The target was a peptidase S24/S26A/S26B/S26C domain-containing protein from Eubacteriales.

Target sequence: MRYQLKEFEAVIQEVLDSGGEFQLYPRGSSMLPLIREGRDWVMLVQKGKTLHPNDIVLYHRKDGSFVLHRIVKVRSDGYVLCGDNQVQLETGIQDHQIIALVKGIGRKGRQVSNQSLWLRLYEWIWCCLPFRKLYFRILGHRYPKSF

Starting binder sequence: DKEKYKYAVELANETLNLLLNADESTTIDSIKEKAKKAFDRLLPKASPEQAKELKKFYKLIMEALEAIKAKQ

In silico complex, binder last:
Amino acid sequence: MRYQLKEFEAVIQEVLDSGGEFQLYPRGSSMLPLIREGRDWVMLVQKGKTLHPNDIVLYHRKDGSFVLHRIVKVRSDGYVLCGDNQVQLETGIQDHQIIALVKGIGRKGRQVSNQSLWLRLYEWIWCCLPFRKLYFRILGHRYPKSF
Amino acid sequence: DKEKYKYAVELANETLNLLLNADESTTIDSIKEKAKKAFDRLLPKASPEQAKELKKFYKLIMEALEAIKAKQ
């Protein structure tokens, strides 16, 4: 991302406070396979009082960068986030850092609801971090090690 | 009352995506020009109430773009 968006955050917040929705065209590969740069966009809405595991959120880091990742766990010390194409957890994300919630995913002028059966199945299988870590471990151990 | 913000939100959304998709050849001034063209395109479509919010957001967007430019 060429420009830091901290100064634009007020505009984003005013849109969300007015009940508006943002269409964001994400960049990068961290949300693969679900969200692909150049193919997909996401609909961002005002977050509610309560965020849950599997919610996808836009948040800012301390360095001012904006990130789009999935909530893996809600803890007393903050949210735990991870991209769908990653295994490294980001911990300690506070509620004030979370700007918006993904309501749905758009593709070729259509919007896929976050309530669709496909997304629920995807969440059940791929977004289970122990399964994803095991899958990547199997890829690295495709054949038995020899002594 | 979500309808009164329709064009203001469209302008903000278009400007945000210009910022996100900026490359080495994209200047803040070019984004400001595109935001002005979008504003000029949307304003005639707006009711008086919609125009009020669109003008408010346009001012906020331009202030934000100037702040981004000043940090370069």

Nothing was measured: all structures and effects on binding were predicted by a model.

## Variant 1

With N to Y at position 17, T to R at position 27 and L to A at position 60, binding probably deteriorated sharply. The complex could not be modelled reliably. In the starting binder, N17 had hydrogen-bonded to the backbone of target Q23 and Y25, L60 had rested against target E14, and T27 had only grazed the target. Losing the N17 amide was one plausible cause, and the starting design remained the running best.

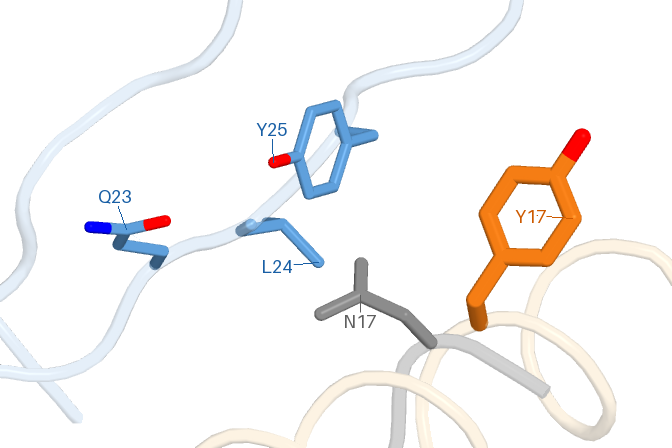
N to Y at position 17 beside target Q23, L24 and Y25, with the old side chain gray, the new one orange and target residues blue. These views use one predicted model apiece and draw its polar contacts as dashes; the text goes by what most predictions agree on, which may be fewer bonds.

## Variant 2

Against the running best, T to Q at position 15 and L to P at position 16 greatly lowered predicted affinity. No trustworthy binding mode emerged. Both original residues had touched target F8, and L16 had also reached I12, F22 and L24. Proline may have disrupted both this hydrophobic contact and the binder's first helix, although it was not tested alone.

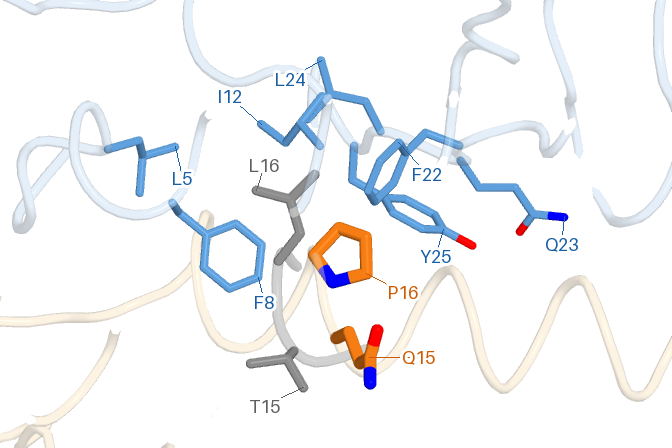
L to P at position 16 and T to Q at position 15, laid onto the earlier pose near target F8, I12, F22 and L24.

## Variant 3

The variant with T to M at position 26 was judged about equivalent in predicted binding and was not kept. This loop residue bonded to target R2 and Y3 through its backbone both before and after, which probably explained the tolerance. A new hydrogen bond from the binder's I28 backbone to target Y3 brought no evident benefit.

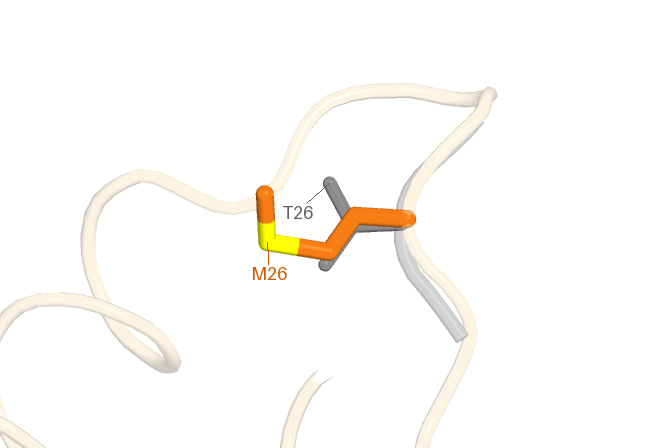
T to M at position 26, with no target residue close enough to be drawn.

## Variant 4

Introducing L to V at position 20 improved the binder's modelled grip, giving a new running best. Valine, near the end of the first helix, retained contact with target M1 and L24 but gave up L5 and a backbone hydrogen bond to R27. Binder N21 now touched target R27, and the backbones of A22 and I28 bonded to target R27 and Y3, respectively. The smaller side chain may have let the adjoining loop settle against the target.

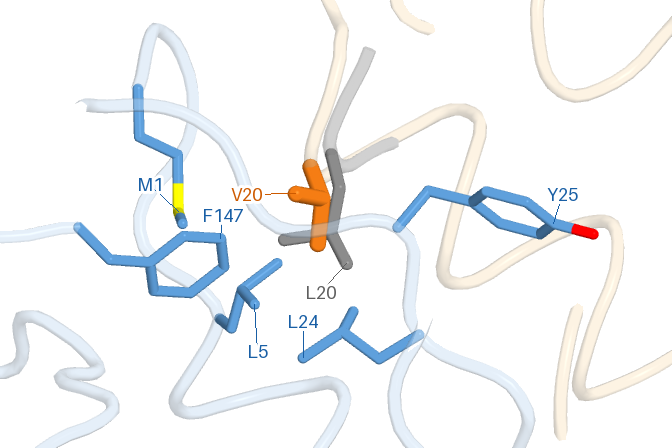
L to V at position 20 near target M1, L5, L24 and Y25.

## Variant 5

With N to Q at position 21 and F to Y at position 57, computed binding improved, and both mutations were carried forward. Q21 kept its contact with target R27, bonded to it through the binder backbone, and reached the backbone of target Y25. In the third helix, Y57 preserved the ring's contacts with target E14 and V15 while adding a hydrogen bond to the E14 backbone. Either modest extension could have produced the gain.

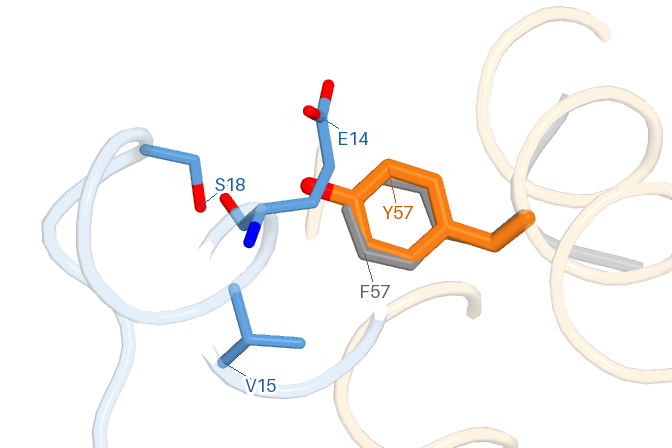
F to Y at position 57 beside target E14, V15 and S18.

## Variant 6

V to A at position 20 and L to M at position 60 rendered the binder neither more nor less potent in prediction, and neither was retained. Alanine only brushed target M1, L24 and R27, whereas methionine added target V11 to the existing E14 contact. The mutations may have offset each other, or each may have mattered little.

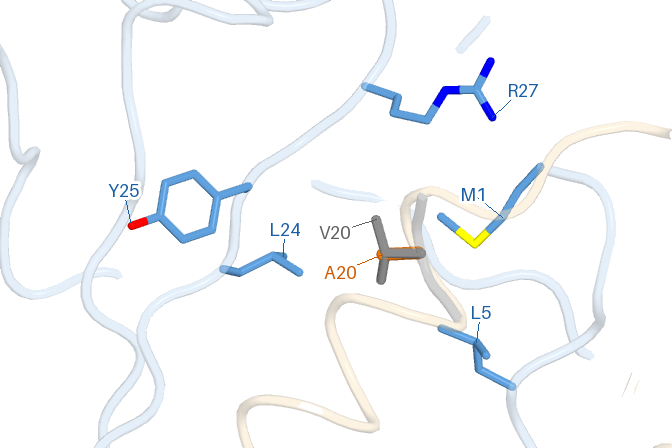
V to A at position 20 near target M1, L24 and R27.

## Variant 7

For the variant with L to Y at position 16, binding probably became much weaker. Tyrosine kept target F8, F22 and L24 and additionally reached M1 and L5. However, binder N17 and Q21 lost their hydrogen bonds to the target Y25 backbone, and Q21 lost its bond to R27. The ring apparently fitted this hydrophobic patch only by displacing its polar neighbours.

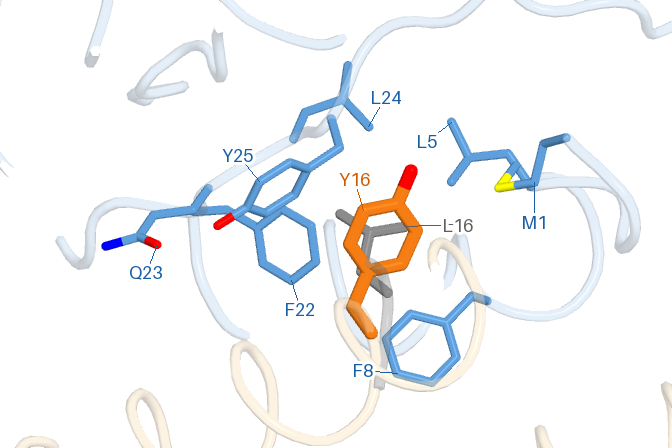
L to Y at position 16 among target M1, L5, F8, F22 and L24.

## Variant 8

Relative to the running best, N to K at position 13 cut predicted affinity severely. The model found no dependable placement for the binder. N13 had lain against target F22 and hydrogen-bonded to the Q23 backbone. Its short, neutral amide suited the edge of a strand, and the long, charged lysine probably could not reproduce that geometry.

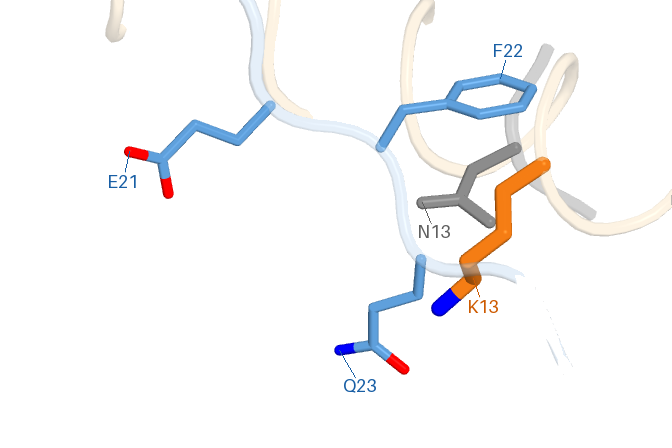
N to K at position 13 beside target E21, F22 and Q23.

## Variant 9

The variant with N to F at position 17 and K to F at position 71 was judged far worse in predicted binding. Its docking was uncertain. Phenylalanine could supply neither the hydrogen bonds from N17 to the backbone of target Q23 and Y25 nor the salt bridge from K71 to target E7. Either loss might have been responsible.

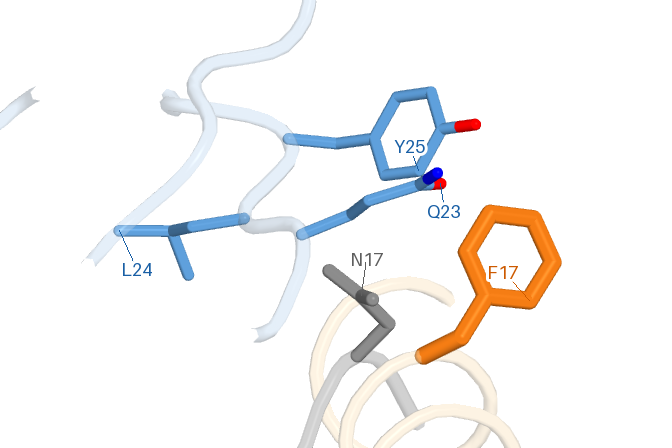
N to F at position 17 beside target Q23, L24 and Y25.

## Variant 10

Adding Q to E at position 21 and Y to N at position 57 loosened the modelled grip. E21 no longer bonded to the target Y25 backbone, and N57 scarcely reached the surface around target E14 and V15 that tyrosine had covered. Binder A22 lost its bond to target R27, and binder E53 came near the like-charged target E14. A new bond from the binder's E24 backbone to target R2 evidently did not compensate.

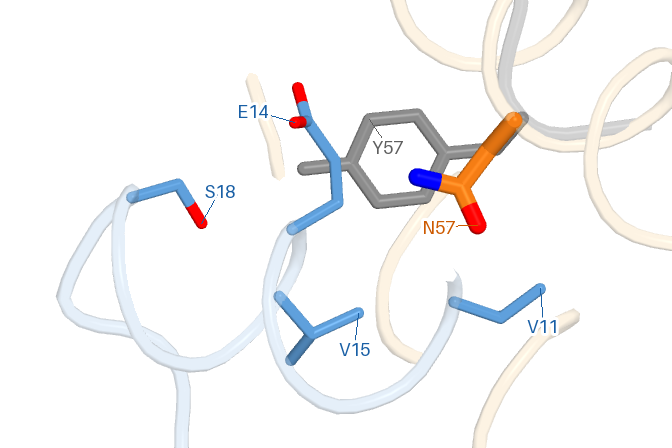
Y to N at position 57 near target V11, E14, V15 and S18.

## Variant 11

With A to M at position 12, L to F at position 60 and Q to R at position 72, computed binding deteriorated greatly. No reliable complex was obtained. A12 had sat against target F22 and L60 against target E14, while Q72 had been marginal. All the replacements were larger, so crowding was plausible but could not be traced to one position.

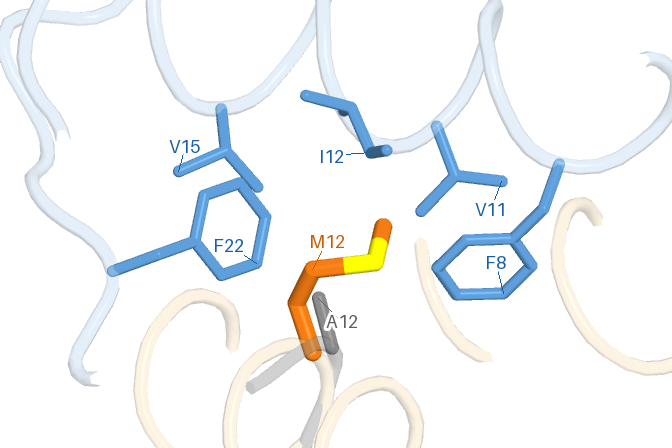
A to M at position 12, laid onto the earlier pose near target F8, V11, I12, V15 and F22.

## Variant 12

A to F at position 12, L to E at position 16 and K to E at position 71 rendered the binder far less potent in prediction. Its position on the target was unresolved. In the earlier arrangement, these mutations would have put a large ring against target F22, a charge among F8, F22 and L24, and an acid opposite E7. Any of these could have been damaging.

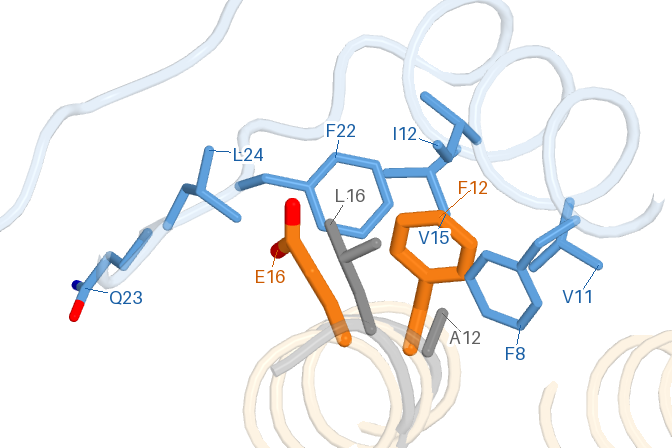
L to E at position 16 and A to F at position 12, laid onto the earlier pose near target F8, F22 and L24.

## Variant 13

For the variant with A to G at position 22, I to V at position 31 and K to E at position 71, binding probably weakened greatly. Both shortened binder residues lost contact with target Y3, although G22 kept its backbone bond to target R27. E71 replaced the salt bridge to target E7 with a pairing of like charges. Repulsion and poorer coverage of Y3 may both have contributed.

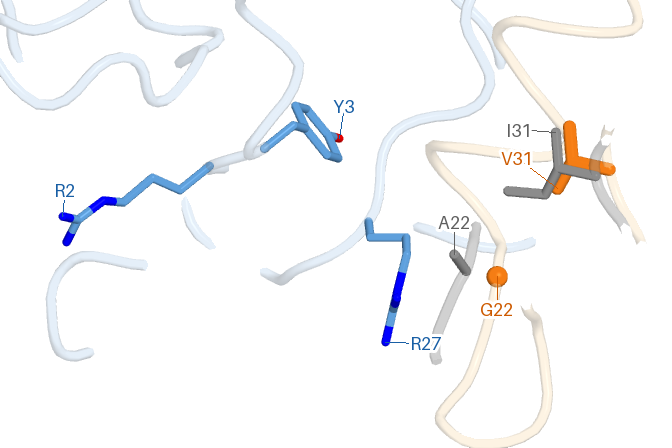
A to G at position 22 and I to V at position 31 near target R2, Y3 and R27.

## Variant 14

K to L at position 45 held predicted affinity near that of the running best and was not adopted. Neither side chain at this second-helix position engaged the target consistently. The bond from the binder's Q21 backbone to target R27 disappeared, suggesting that it was dispensable on its own.

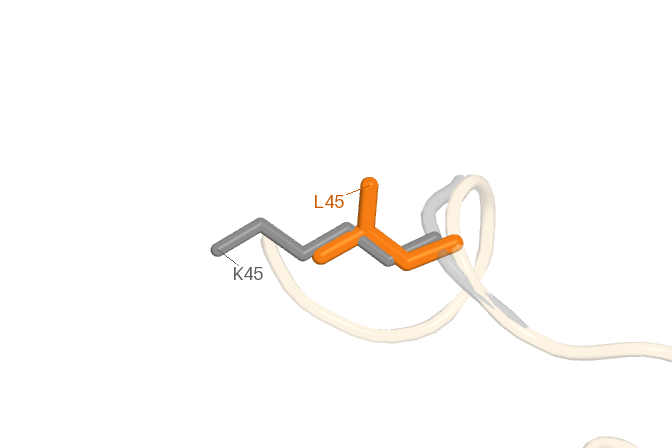
K to L at position 45, with no target residue close enough to be drawn.

## Variant 15

The variant with L to M at position 16 and Q to I at position 72 was judged far worse in predicted binding. Methionine kept target F8 and F22 but exchanged L24 for I12, while I72 made firmer contact with target Y3. These small shifts did not readily explain so large a decline, although a preference for leucine's shape was consistent with the earlier variants at position 16.

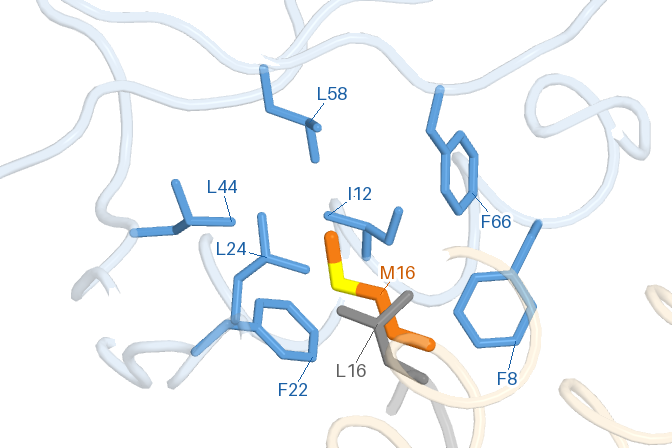
L to M at position 16 near target F8, I12, F22 and L24.

## Variant 16

Combining N to I at position 13, Q to N at position 21 and K to R at position 56 greatly loosened the modelled grip. No binding mode was credible. Isoleucine lacked the amide that had bonded to the target Q23 backbone, N21 had less reach toward target Y25, and arginine preserved the charge that had paired with target E14. Variant 8 made position 13 the likeliest cause.

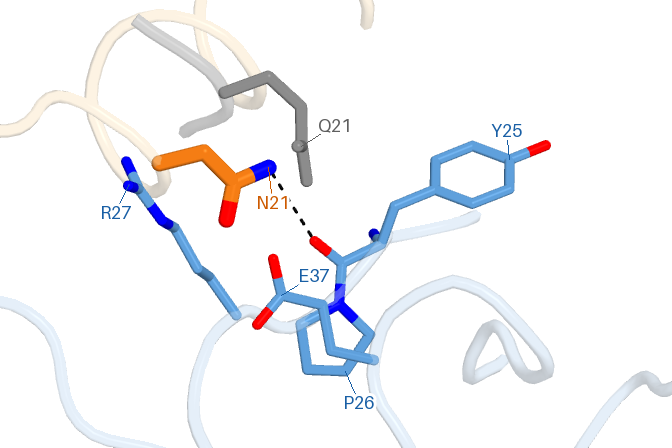
Q to N at position 21 near target Y25, P26 and R27.

## Variant 17

With E to F at position 53, computed binding held roughly steady, and the running best was unchanged. Neither residue at this third-helix position made lasting contact with the target, so the ring presumably had nothing to engage.

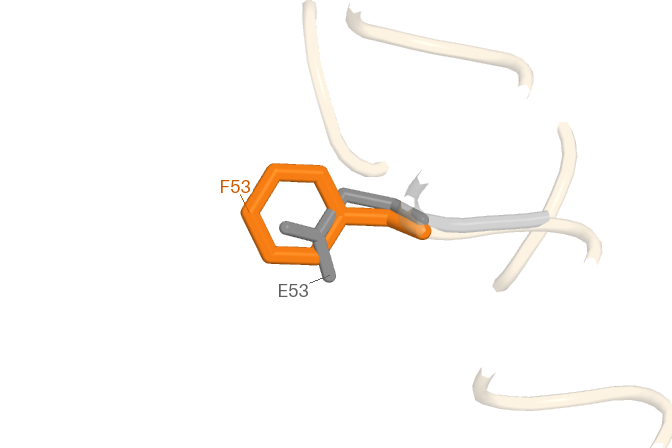
E to F at position 53, with no target residue close enough to be drawn.

## Variant 18

L to W at position 19 and I to N at position 68 rendered the binder much less potent in prediction. W19 kept target F8 and bonded to the Q4 backbone, but lost Y3 and L5. N68 bonded to target E7 but also lost Y3. Contacts shifted elsewhere, with binder L65 replacing I61 against target F8. The new hydrogen bonds apparently did not repay the disturbed hydrophobic fit.

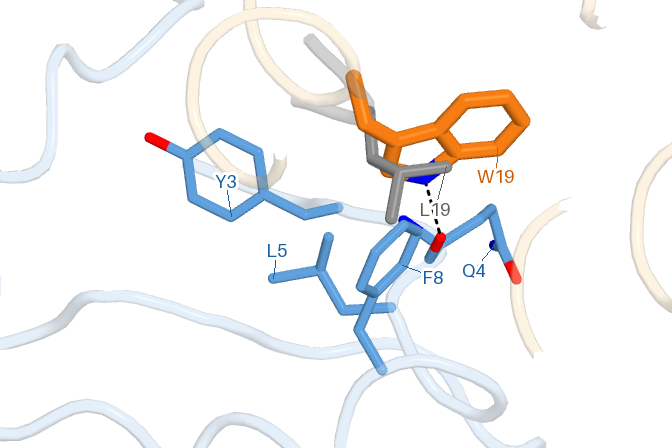
L to W at position 19 near target Y3, Q4, L5 and F8.

## Variant 19

For the variant with D to S at position 1, V to H at position 9 and E to F at position 53, binding probably improved, and all were kept. H9 retained valine's contact with target V15, extended to S18 and G20, and hydrogen-bonded to S18. Binder L16 also regained target I12. Positions 1 and 53 stayed off the interface, and F53 alone had been neutral, so histidine was the likeliest contributor, though it was not isolated.

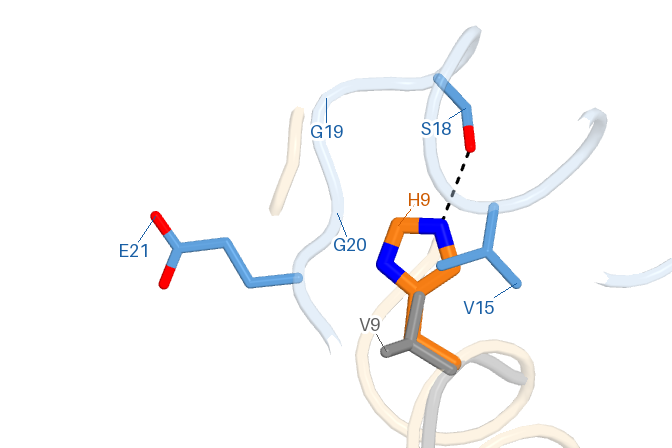
V to H at position 9 near target V15, S18 and G20.

## What the predictions favored

Variant 19 was the best design overall, with a confidently modelled interface and far better predicted binding than the start. It carried S1, H9, V20, Q21, F53 and Y57.

Final binder sequence: SKEKYKYAHELANETLNLLVQADESTTIDSIKEKAKKAFDRLLPKASPEQAKFLKKYYKLIMEALEAIKAKQ

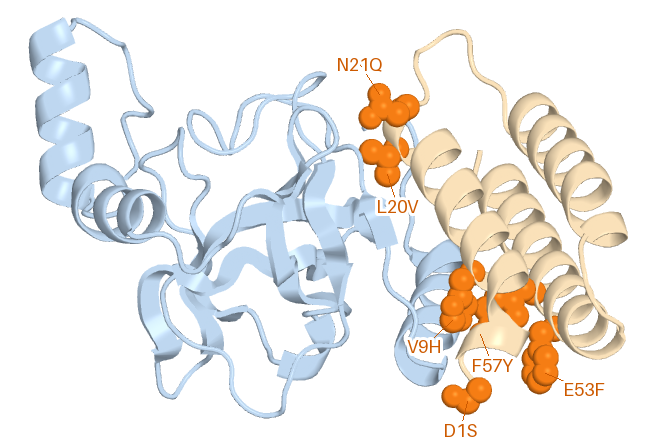
The final complex, with the target pale blue, the binder pale orange and side chains that differ from the start as orange spheres.

The predictions favored a closely fitted hydrophobic centre, with binder L16 against target F8, I12, F22 and L24, flanked by A12, L19 and I61. Beside it, they favored short amides at binder positions 13 and 17 to bond with the backbone of target Q23 and Y25. Valine was preferred to leucine at position 20, next to a loop whose backbone engaged target R2, Y3 and R27.

At the margins, the better designs carried polar groups with enough reach: binder Q21 toward target Y25, and the rings of H9 and Y57 toward target E14, V15 and S18. They also retained K71 opposite target E7, and A22 and I68 against target Y3. Support for these choices came from combined mutations.

The clearest changes to avoid were tyrosine at binder position 16 and lysine at position 13. Less directly, the predictions disfavored other replacements at those positions, bulky residues at 12, 17 or 19, and an acid at 71. Single substitutions at 26, 45 and 53 made little predicted difference.